Replacements in an antibody Fv against a BLUF domain protein

The target was a BLUF domain protein from Sphaerotilaceae.

Target sequence: MLVRLVYASRARRDLSPHDLQDIVRRSREHNTVEGITGLLCHTDGVFIQVLEGSREAVNVRYKRIVADERHDQCTLIAYEEIGERRFAGWSMGQVNLHRLNPALLLKYGETQKLDPFRMTGRALTTLFEELVTAGAIECH

Starting Fv, numbered sequentially along VH and along VL: VH: QVQLQQPGAELVKPGASVRLSCKASGYDFTGFYIYWVRQRPGQGLQSIGGIFPLDGYKNFNERFKTKATLTVDKSSSIAYLQLNSLTSEDSAVYYCTREDHVHFNSYLAYWGQGTLVTVSA VL: DIQMTQTTSSLSASLGDRVTISCRASQDDEYSLNWYQQKPDGTVKLLIYYAKKLFSGVSSRFSGSGSGTDYSLTIKNLEQEDIATYFCQQSFLSKKTFGGGTKLEIK

Modelled complex:
């Protein structure tokens, strides 16, 4: 049984570029071990992740994420059973924020800024699908 | 039962190299960082660095990046710490430990018993 | 780099006492503060992670508290087996820094 989970959270401190690289690397490493695929976006201290995998693997991963007390506003945005992965090409693809089109953000959000806490789960998921199509995902 | 097994002692001559082993069992070896920690006589604990066995990625405490080399043998579930150009300042107990990682946070959940390295002429 | 300071290097107490061991971080790091016990034979065990969470199998006589830069480990009803050196540790991803340790002795 495959599921897709989307969540957003806020880091409680500013992250250096090296810290962000380490977070992404560790996410990719652990995702590979657990058979999880997905995307990661980080902007202005906010993380957005899409996780696809078995129900068991994704549920365990999300329980671990929520148990991290150093996160603020960890919010489950969407959770659904799926028939196929949408982001199977990435153990953890990173969204290239410099390639975000402000018009695309307005299409799904209230402003030209990416704010997952003010978006529906369907809107955010559709946005990421369009970003994949537009080539805004950096593979590693 | 998560276990990390280390030999008790190594006696080496100055200028030589030594390779310390850490045999892991009771879990998926490839899925957790192994860190190495040094403790000189009468002193505290100091992190050397860690390795992720699945992809071989390494990180080092800046002080050790030329002294130490980290490797793994995935098929035998053994992590290795190699120390080069040994001097008496390298005489210490060396621990391996498994990092548990959740998201941003981590802790060193399981420890080997340590290997006493003695550098003596 | 963050430095972890345990200003008390040695502490003496009596069996049954309540003991508090302090640790200070040089910066307010909101990520992992962990506590470890090293027995006289060199055996090291994790006691507390994320400042307050008790690791599996560890006695409830141990507890952690604190936030920001100031943290403490409390041992209730001190027992002979608690004779050890206690280390705090800041851990953020690859960065790991231990305090200097506090040796606990019985009067």
């Amino acid at each position: 049984m495959l599921v897709r989970l989307v969540y957003a959270s806020r880091a409680r401190r500013d992250l250096s570029p090296h810290d962000l690289q380490d977070i992404v690397r560790r996410s990719r490493e652990h995702n590979t071990v657990e058979g999880i695929t997905g995307l990661l976006c980080h902007t202005d201290g906010v993380f957005i992740q899409v996780l696809e995998g078995s129900r068991e693997a994704v549920n365990v991963r999300y329980k671990r994420i929520v148990a991290d007390e150093r996160h603020d506003q960890c919010t489950l945005i969407a959770y659904e059973e799926i028939g196929e992965r949408r982001f199977a090409g990435w153990s953890m693809g990173q969204v290239n924020l410099h390639r975000l089109n402000p018009a695309l953000l307005l299409k799904y959000g209230e402003t030209q800024k990416l704010d997952p806490f003010r978006m529906t789960g369907r809107a955010l998921t559709t946005l990421f699908e369009e970003l994949v199509t537009a080539g805004a995902i950096e593979c590693h | 039962q998560v276990q990390l097994q280390q030999p008790g002692a190594e006696l080496v001559k100055p200028g030589a190299s030594v390779r310390l082993s850490c045999k892991a069992s009771g879990y998926d070896f490839t899925g957790f960082y192994i860190y190495w920690v040094r403790q000189r006589p009468g002193q505290g604990l100091q992190s050397i660095g860690g390795i992720f066995p699945l992809d071989g990625y390494k990180n080092f405490n800046e002080r050790f990046k030329t002294k130490a080399t980290l490797t793994v043998d995935k098929s035998s579930s053994i992590a290795y710490l190699q120390l080069n150009s040994l001097t008496s300042e390298d005489s210490a107990v060396y621990y391996c430990t498994r990092e548990d990682h959740v998201h941003f946070n981590s802790y060193l959940a399981y420890w080997g018993q340590g290997t006493l390295v003695t550098v003596s002429a | 780099d963050i430095q972890m300071t345990q200003t008390t290097s040695s502490l003496s107490a009596s069996l049954g006492d309540r003991v508090t061991i302090s640790c200070r971080a040089s910066q307010d790091d909101e990520y992992s503060l962990n506590w470890y016990q090293q027995k006289p034979d060199g055996t090291v065990k994790l006691l507390i992670y994320y400042a307050k969470k008790l690791f599996s199998g560890v006695s409830s006589r141990f507890s952690g508290s604190g936030s920001g830069t100031d943290y403490s480990l409390t041992i209730k009803n001190l027992e002979q087996e608690d004779i050890a050196t206690y280390f705090c540790q800041q851990s953020f991803l690859s960065k790991k820094t231990f305090g200097g340790g506090t040796k606990l002795e019985i009067k």

All structures and outcomes below are computed predictions, and real binding may differ.

Round 1. VH L54N replaced a CDR-H2 leucine that rested against target T32, in a helix. Predicted affinity declined from the baseline, which remained the starting design. The asparagine lay against target V33 instead, and VH H103 lost contact with target H71. A nonpolar side chain may suit the methyl groups of this threonine and valine patch better than an amide does.

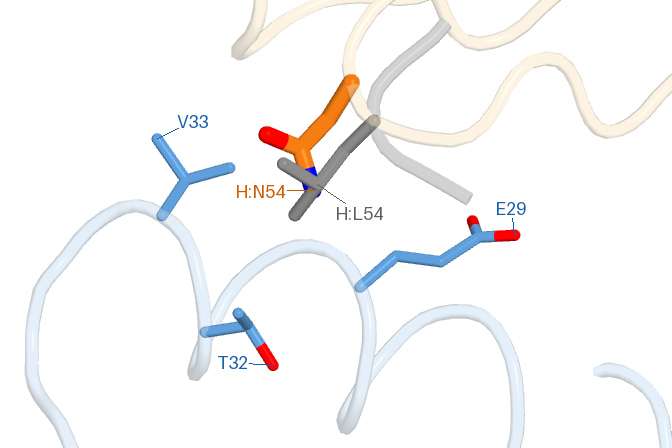
VH L54N beside target E29, T32 and V33, with the old side chain in gray, the new one in orange and target residues in blue. Here and below, any dashes link polar atoms that lie close in one sampled model; only those that persist from model to model count as bonds in the text.

Round 2. VH N105S was combined with VL D29V. The CDR-H3 asparagine touched and hydrogen-bonded to target D68, while the CDR-L1 aspartate only grazed target R13 and R70. The outcome was a large loss of predicted binding, and the pair was dropped. The variant could not be placed reliably on the target, so no contacts explained the loss, and neither replacement could be blamed alone.

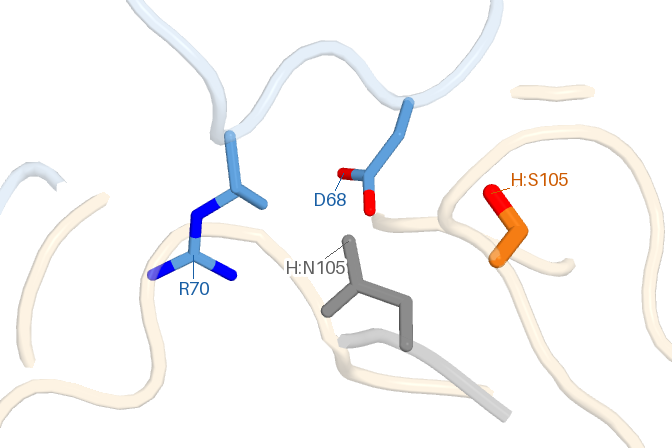
VH N105S near target D68 and R70, with the variant laid onto the earlier design's pose.

Round 3. VH N105R put a long, positive side chain in place of the same asparagine, the hydrogen-bond partner of target D68. The modelled complex was about as stable as before, and the baseline stood. The arginine formed a salt bridge with target D68 but also lay against the positive target R70, and VH F104 lost contact with target A11. Attraction and repulsion may have cancelled on this loop of mixed charge.

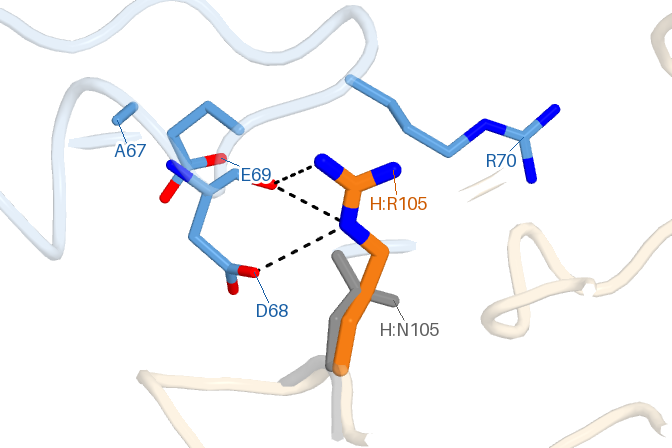
VH N105R with target A67, D68, E69 and R70.

Round 4. VL L93Y changed a CDR-L3 leucine that sat against the helical target residues D19, D22 and I23 and made a backbone hydrogen bond to target R26. The replacement sharply reduced predicted binding and was discarded. No dependable arrangement of the complex emerged. A larger, rigid ring with a polar tip may have fitted poorly where leucine met the helix.

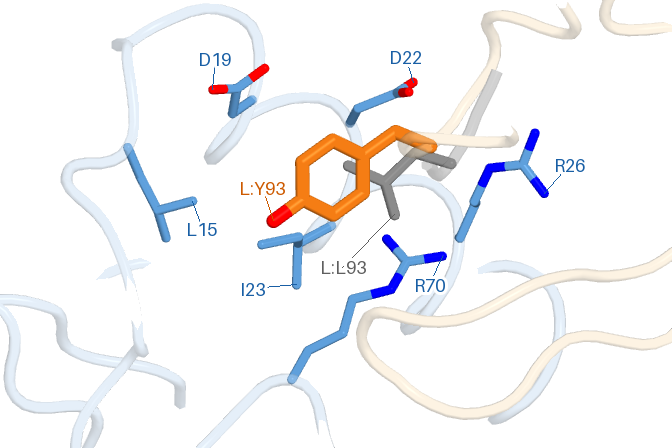
VL L93Y with target L15, D19, D22, I23, R26 and R70.

Round 5. VH Y35L removed a CDR-H1 tyrosine that hydrogen-bonded to target R26. Relative to the baseline, the variant was expected to bind about the same, and it was not adopted. The leucine made no lasting target contact, VL L93 gained contact with target R26, and VH F104 lost target A11. The hydrogen bond appeared dispensable, perhaps because VH Y33 and VH E99 also held that arginine.

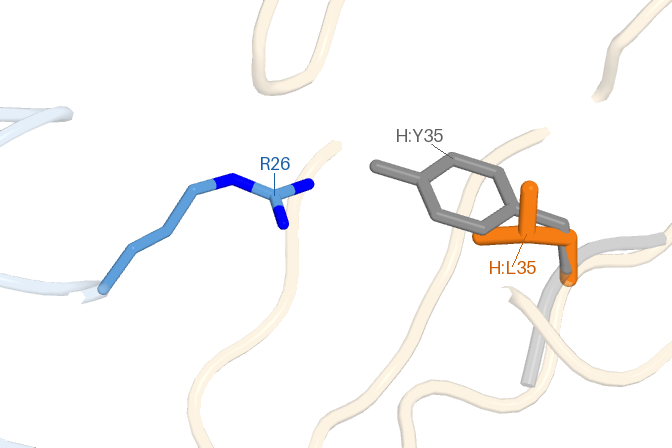
VH Y35L with target R26.

Round 6. VH D55I, VH N105D and VL D29K were made together. VH D55 in CDR-H2 lay against the like-charged target E29, VH N105 bonded to target D68, and VL D29 brushed target R13 and R70. Predicted affinity fell far below the baseline, and the set was rejected. The variant had no trustworthy docked position. An aspartate facing target D68 and a lysine near target arginines could both have been repelled, but the effects were not separated.

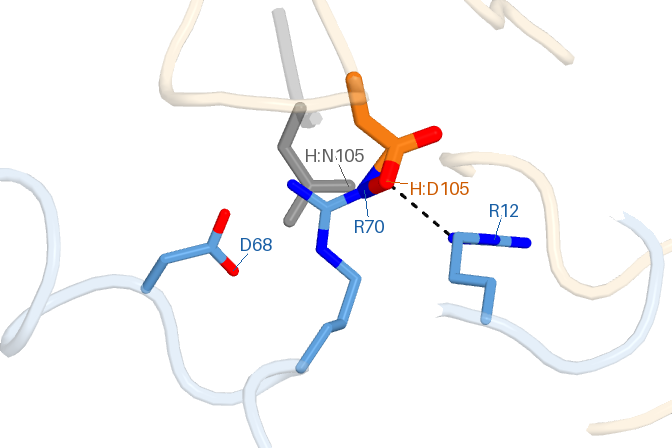
VH N105D with target R12, D68 and R70.

Round 7. VH D28L altered a CDR-H1 residue that scarcely reached target V33, and VL F92Y altered a CDR-L3 ring lying against target R13, L15 and D19. The result was a large loss of computed binding, so neither was kept. The prediction did not settle on a binding mode. A hydroxyl may have been costly to bury near target L15, although the VH replacement could also have been responsible.

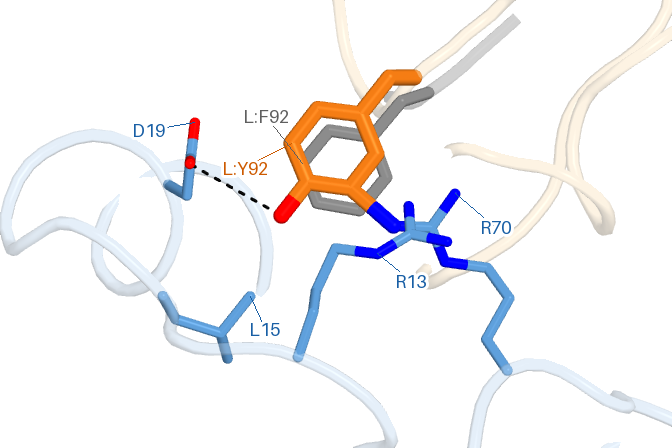
VL F92Y with target R13, L15, D19 and R70.

Round 8. VH D100E, VH N105S and VL E30S were combined. VH D100 in CDR-H3 had no persistent target contact, and VH N105 bonded to target D68. VL E30 in CDR-L1 touched target R12 and R70, with a salt bridge to the former and a backbone hydrogen bond to the latter. The set stabilized the modelled complex and became the baseline. VH S105 hydrogen-bonded to target D68 through both backbone and side chain, and VH F104 exchanged target A11 for R70. VH E100 still lacked a steady partner, and VL S30 only skimmed target R12. The small serine may have let CDR-H3 fit the target loop more closely, but it had also been present in round 2, so any benefit depended on the accompanying residues.

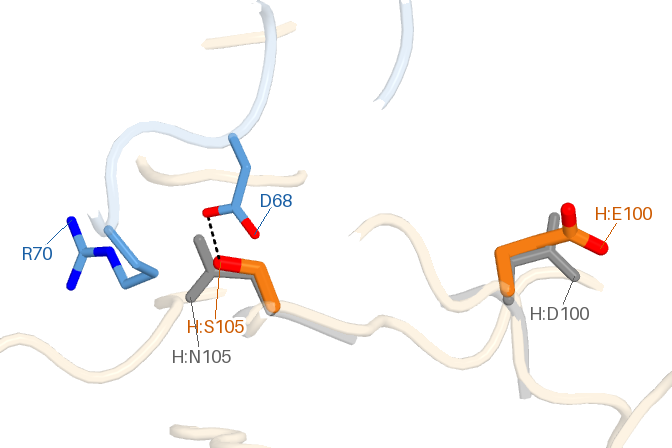
VH N105S and VH D100E with target D68 and R70.

Round 9. VH V102G removed a CDR-H3 side chain that leaned on target R64, in a helix. This boosted predicted binding, and the glycine was carried forward. It made only faint contact with target R64 and D68, but VH E100 gained a salt bridge to target R64, VH G31 a backbone hydrogen bond to target H30, and VH L54 a contact with target V33. VH Y35 and VH H101 released target R26, and VL F92 released target R13. The small size and backbone freedom of glycine probably allowed neighbouring residues to settle more favorably.

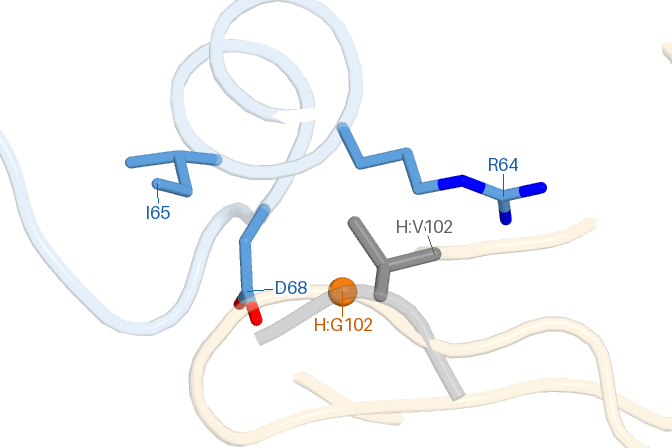
VH V102G with target R64, I65 and D68.

Round 10. VH H101W was paired with VL D29Y. The CDR-H3 histidine touched target H30 and R64, with a backbone hydrogen bond to the latter, and the aspartate by now formed a salt bridge with target R70. The variant was predicted to bind much like the baseline, which was retained. The tryptophan spread across target R26, S27, H30 and R61, and the tyrosine's backbone bonded to target R70. Hydrogen bonds to target R25 and R26 appeared elsewhere, while VH F104 lost its packing against target D68 and VL D28 its bond to target R13. The gains and losses seemed to balance.

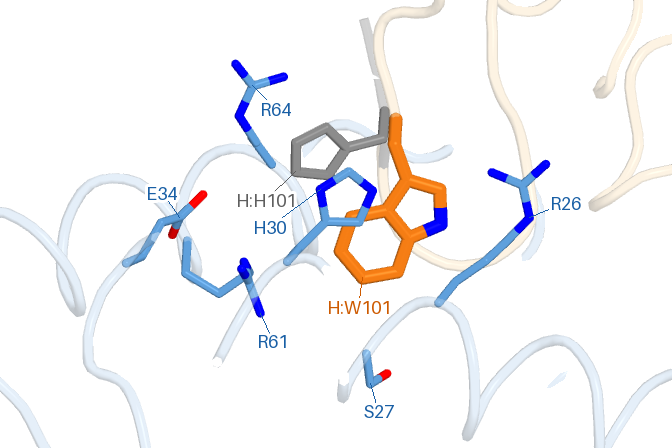
VH H101W with target R26, S27, H30, E34, R61 and R64.

Round 11. VL D29A, VL Y31L and VL Y50L were introduced together. The aspartate paired with target R70, the CDR-L1 tyrosine covered target R12 and E69, and the CDR-L2 tyrosine covered target A67 and D68. Computed affinity declined, leaving the baseline in place. VL L31 kept only target E69, while VL A29 and VL L50 hardly reached the target. The VH contacts gained in round 9 disappeared, and VL K96 came near the like-charged target R26. The smaller side chains may together have given the Fv less support against the target loops.

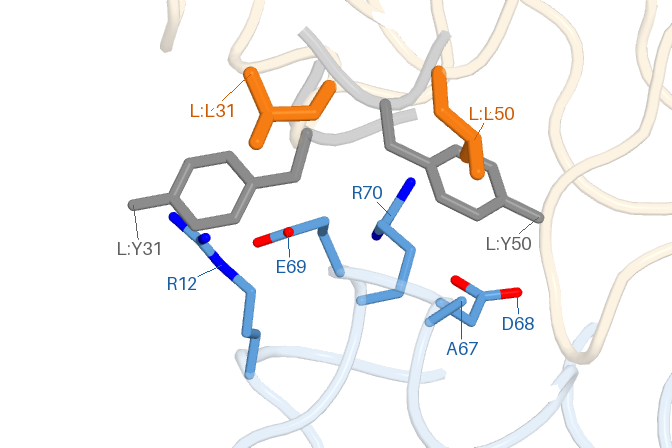
VL Y31L and VL Y50L with target R12, A67, D68, E69 and R70.

Round 12. VH F32H, VL D28G and VL Y50M were combined. VH F32 in CDR-H1 grazed target R64, VL D28 in CDR-L1 made a backbone hydrogen bond to target R13, and VL Y50 lay over target A67 and D68. The set destabilized the predicted complex and was dropped. The histidine had no stable contact, the glycine lost the hydrogen bond, and the methionine kept only target D68. New hydrogen bonds formed to target R26, H30 and R70, but the round 9 gains vanished again. As in round 11, losing the VL Y50 ring was a plausible cause that was never isolated.

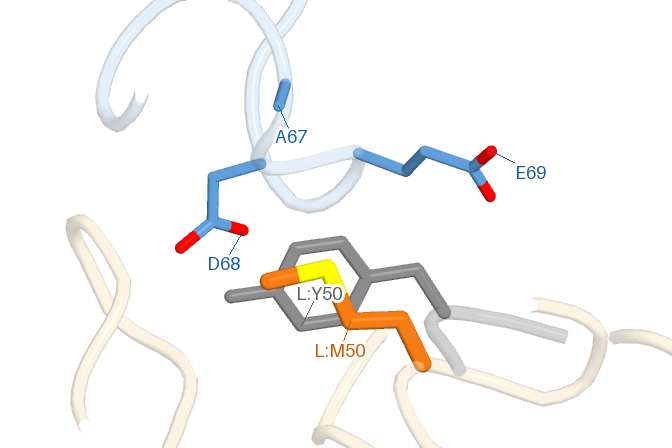
VL Y50M with target A67, D68 and E69.

Round 13. VH H103L was paired with VL D29V. The CDR-H3 histidine touched target I65, D68 and H71, hydrogen-bonded to target Y7 in a strand, and bonded through its backbone to target D68. The aspartate formed a salt bridge with target R70. The pair boosted modelled binding and became the baseline. VH L103 kept only the backbone bond, and VL V29 made a backbone bond to target R70. VL D28 and VL S30 settled against target R13, and VL K52 against target E69. Closer VL contact may have supplied the gain, which the replaced residues' own contacts did not explain. Both replacements from round 2 were now present, suggesting that their effect depended strongly on context.

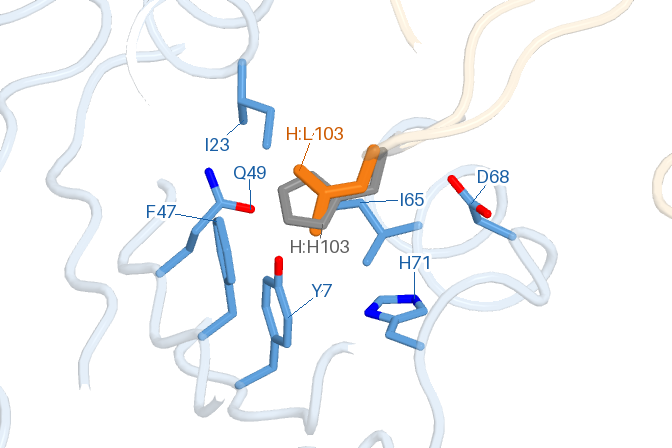
VH H103L with target Y7, I23, F47, Q49, I65, D68 and H71.

Round 14. VH T30A, VH Y33F and VL L93T were made together. In CDR-H1, VH T30 lightly touched target V33, while VH Y33 lay against target R26 and E29 and hydrogen-bonded to the glutamate. VL L93 contacted target D19, I23 and R26. Relative to the baseline, the variant was expected to bind far worse and was rejected. It could not be docked with confidence. Loss of the tyrosine hydroxyl, the leucine's nonpolar bulk or both may have loosened the hold on the helix.

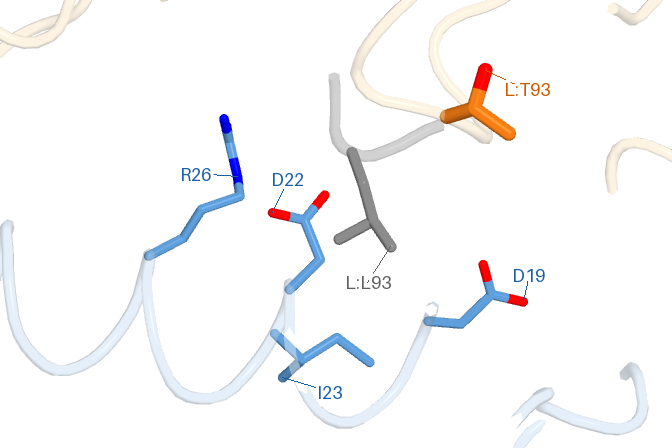
VL L93T near target D19, D22, I23 and R26, with the variant laid onto the earlier design's pose.

Round 15. VL V29E was combined with VL S94K. The valine's backbone bonded to target R70, and the CDR-L3 serine only brushed target D22 and R26. Predicted affinity showed no real departure from the baseline, which was kept. The glutamate preserved the backbone bond and the lysine merely grazed target D22, so neither new charge formed a salt bridge. Added packing on target I65 and R70 may have offset lost packing on target R26 and the broken salt bridge between VL K95 and target D19.

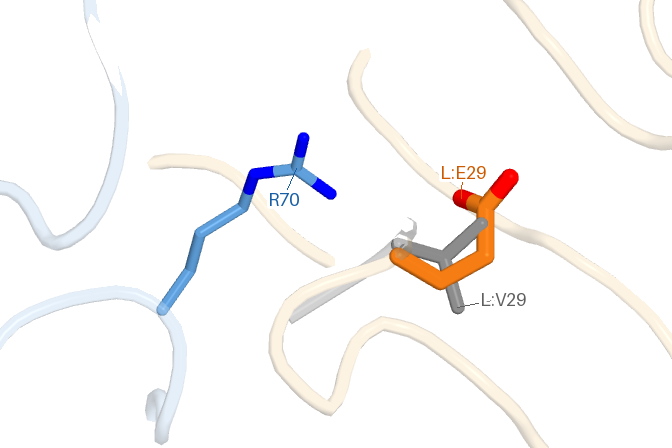
VL V29E with target R70.

Round 16. VH Y33Q replaced the tyrosine that lay against target R26 and E29 and hydrogen-bonded to the latter. The outcome was a large loss of predicted binding, and the baseline stood. No reliable complex was obtained. Glutamine can also donate hydrogen bonds, so the ring's flat surface or its placement of the hydroxyl probably mattered.

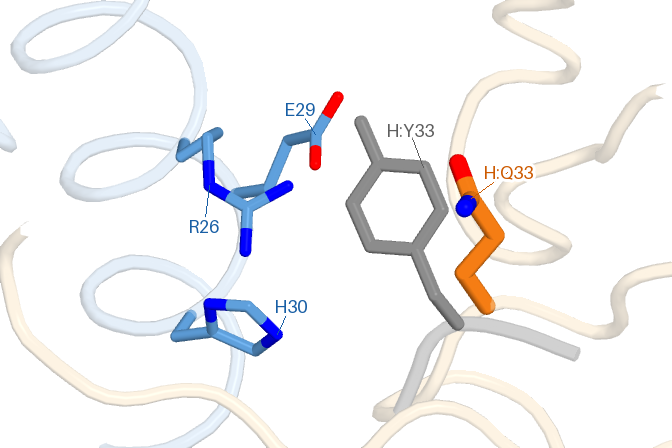
VH Y33Q with target R26, E29 and H30.

The best design was that of round 13, carrying VH D100E, V102G, H103L and N105S with VL D29V and E30S. It was predicted to bind far better than the starting design, with a confidently modelled interface.

Final sequence: VH: QVQLQQPGAELVKPGASVRLSCKASGYDFTGFYIYWVRQRPGQGLQSIGGIFPLDGYKNFNERFKTKATLTVDKSSSIAYLQLNSLTSEDSAVYYCTREEHGLFSSYLAYWGQGTLVTVSA VL: DIQMTQTTSSLSASLGDRVTISCRASQDVSYSLNWYQQKPDGTVKLLIYYAKKLFSGVSSRFSGSGSGTDYSLTIKNLEQEDIATYFCQQSFLSKKTFGGGTKLEIK

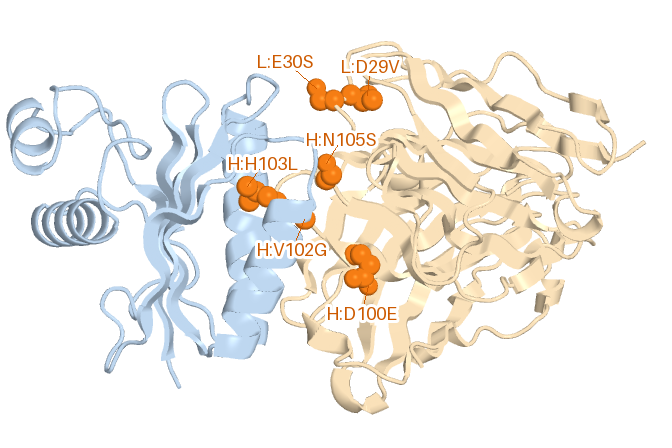
The whole final complex, with the target in pale blue, the binder in pale orange and side chains that differ from the start as orange spheres.

Along the helical surface from target D19 to V33, the predictions favored tyrosine at VH 33 and leucine at VL 93 and VH 54, each supported by a single replacement. VH E99 and VL K95 supplied opposite charges to target R26 and D19. VH F52 and VL F92 added aromatic packing, and VH F104 reached the nonpolar target L15, I23 and F47, although none of these was varied alone.

From target R64 to H71, the predictions favored glycine at VH 102 and designs that held target D68 and R70 through backbone hydrogen bonds. Glutamate at VH 100, leucine at VH 103, serine at VH 105 and VL 30, and valine at VL 29 were favored only as parts of combinations, as was keeping the tyrosines at VL 31 and VL 50. The clearest changes to avoid were removing the VH 33 ring, putting a bulky ring at VL 93 and placing an amide at VH 54. New charges beside the target's mixed D68, E69 and R70 loop brought no predicted gain.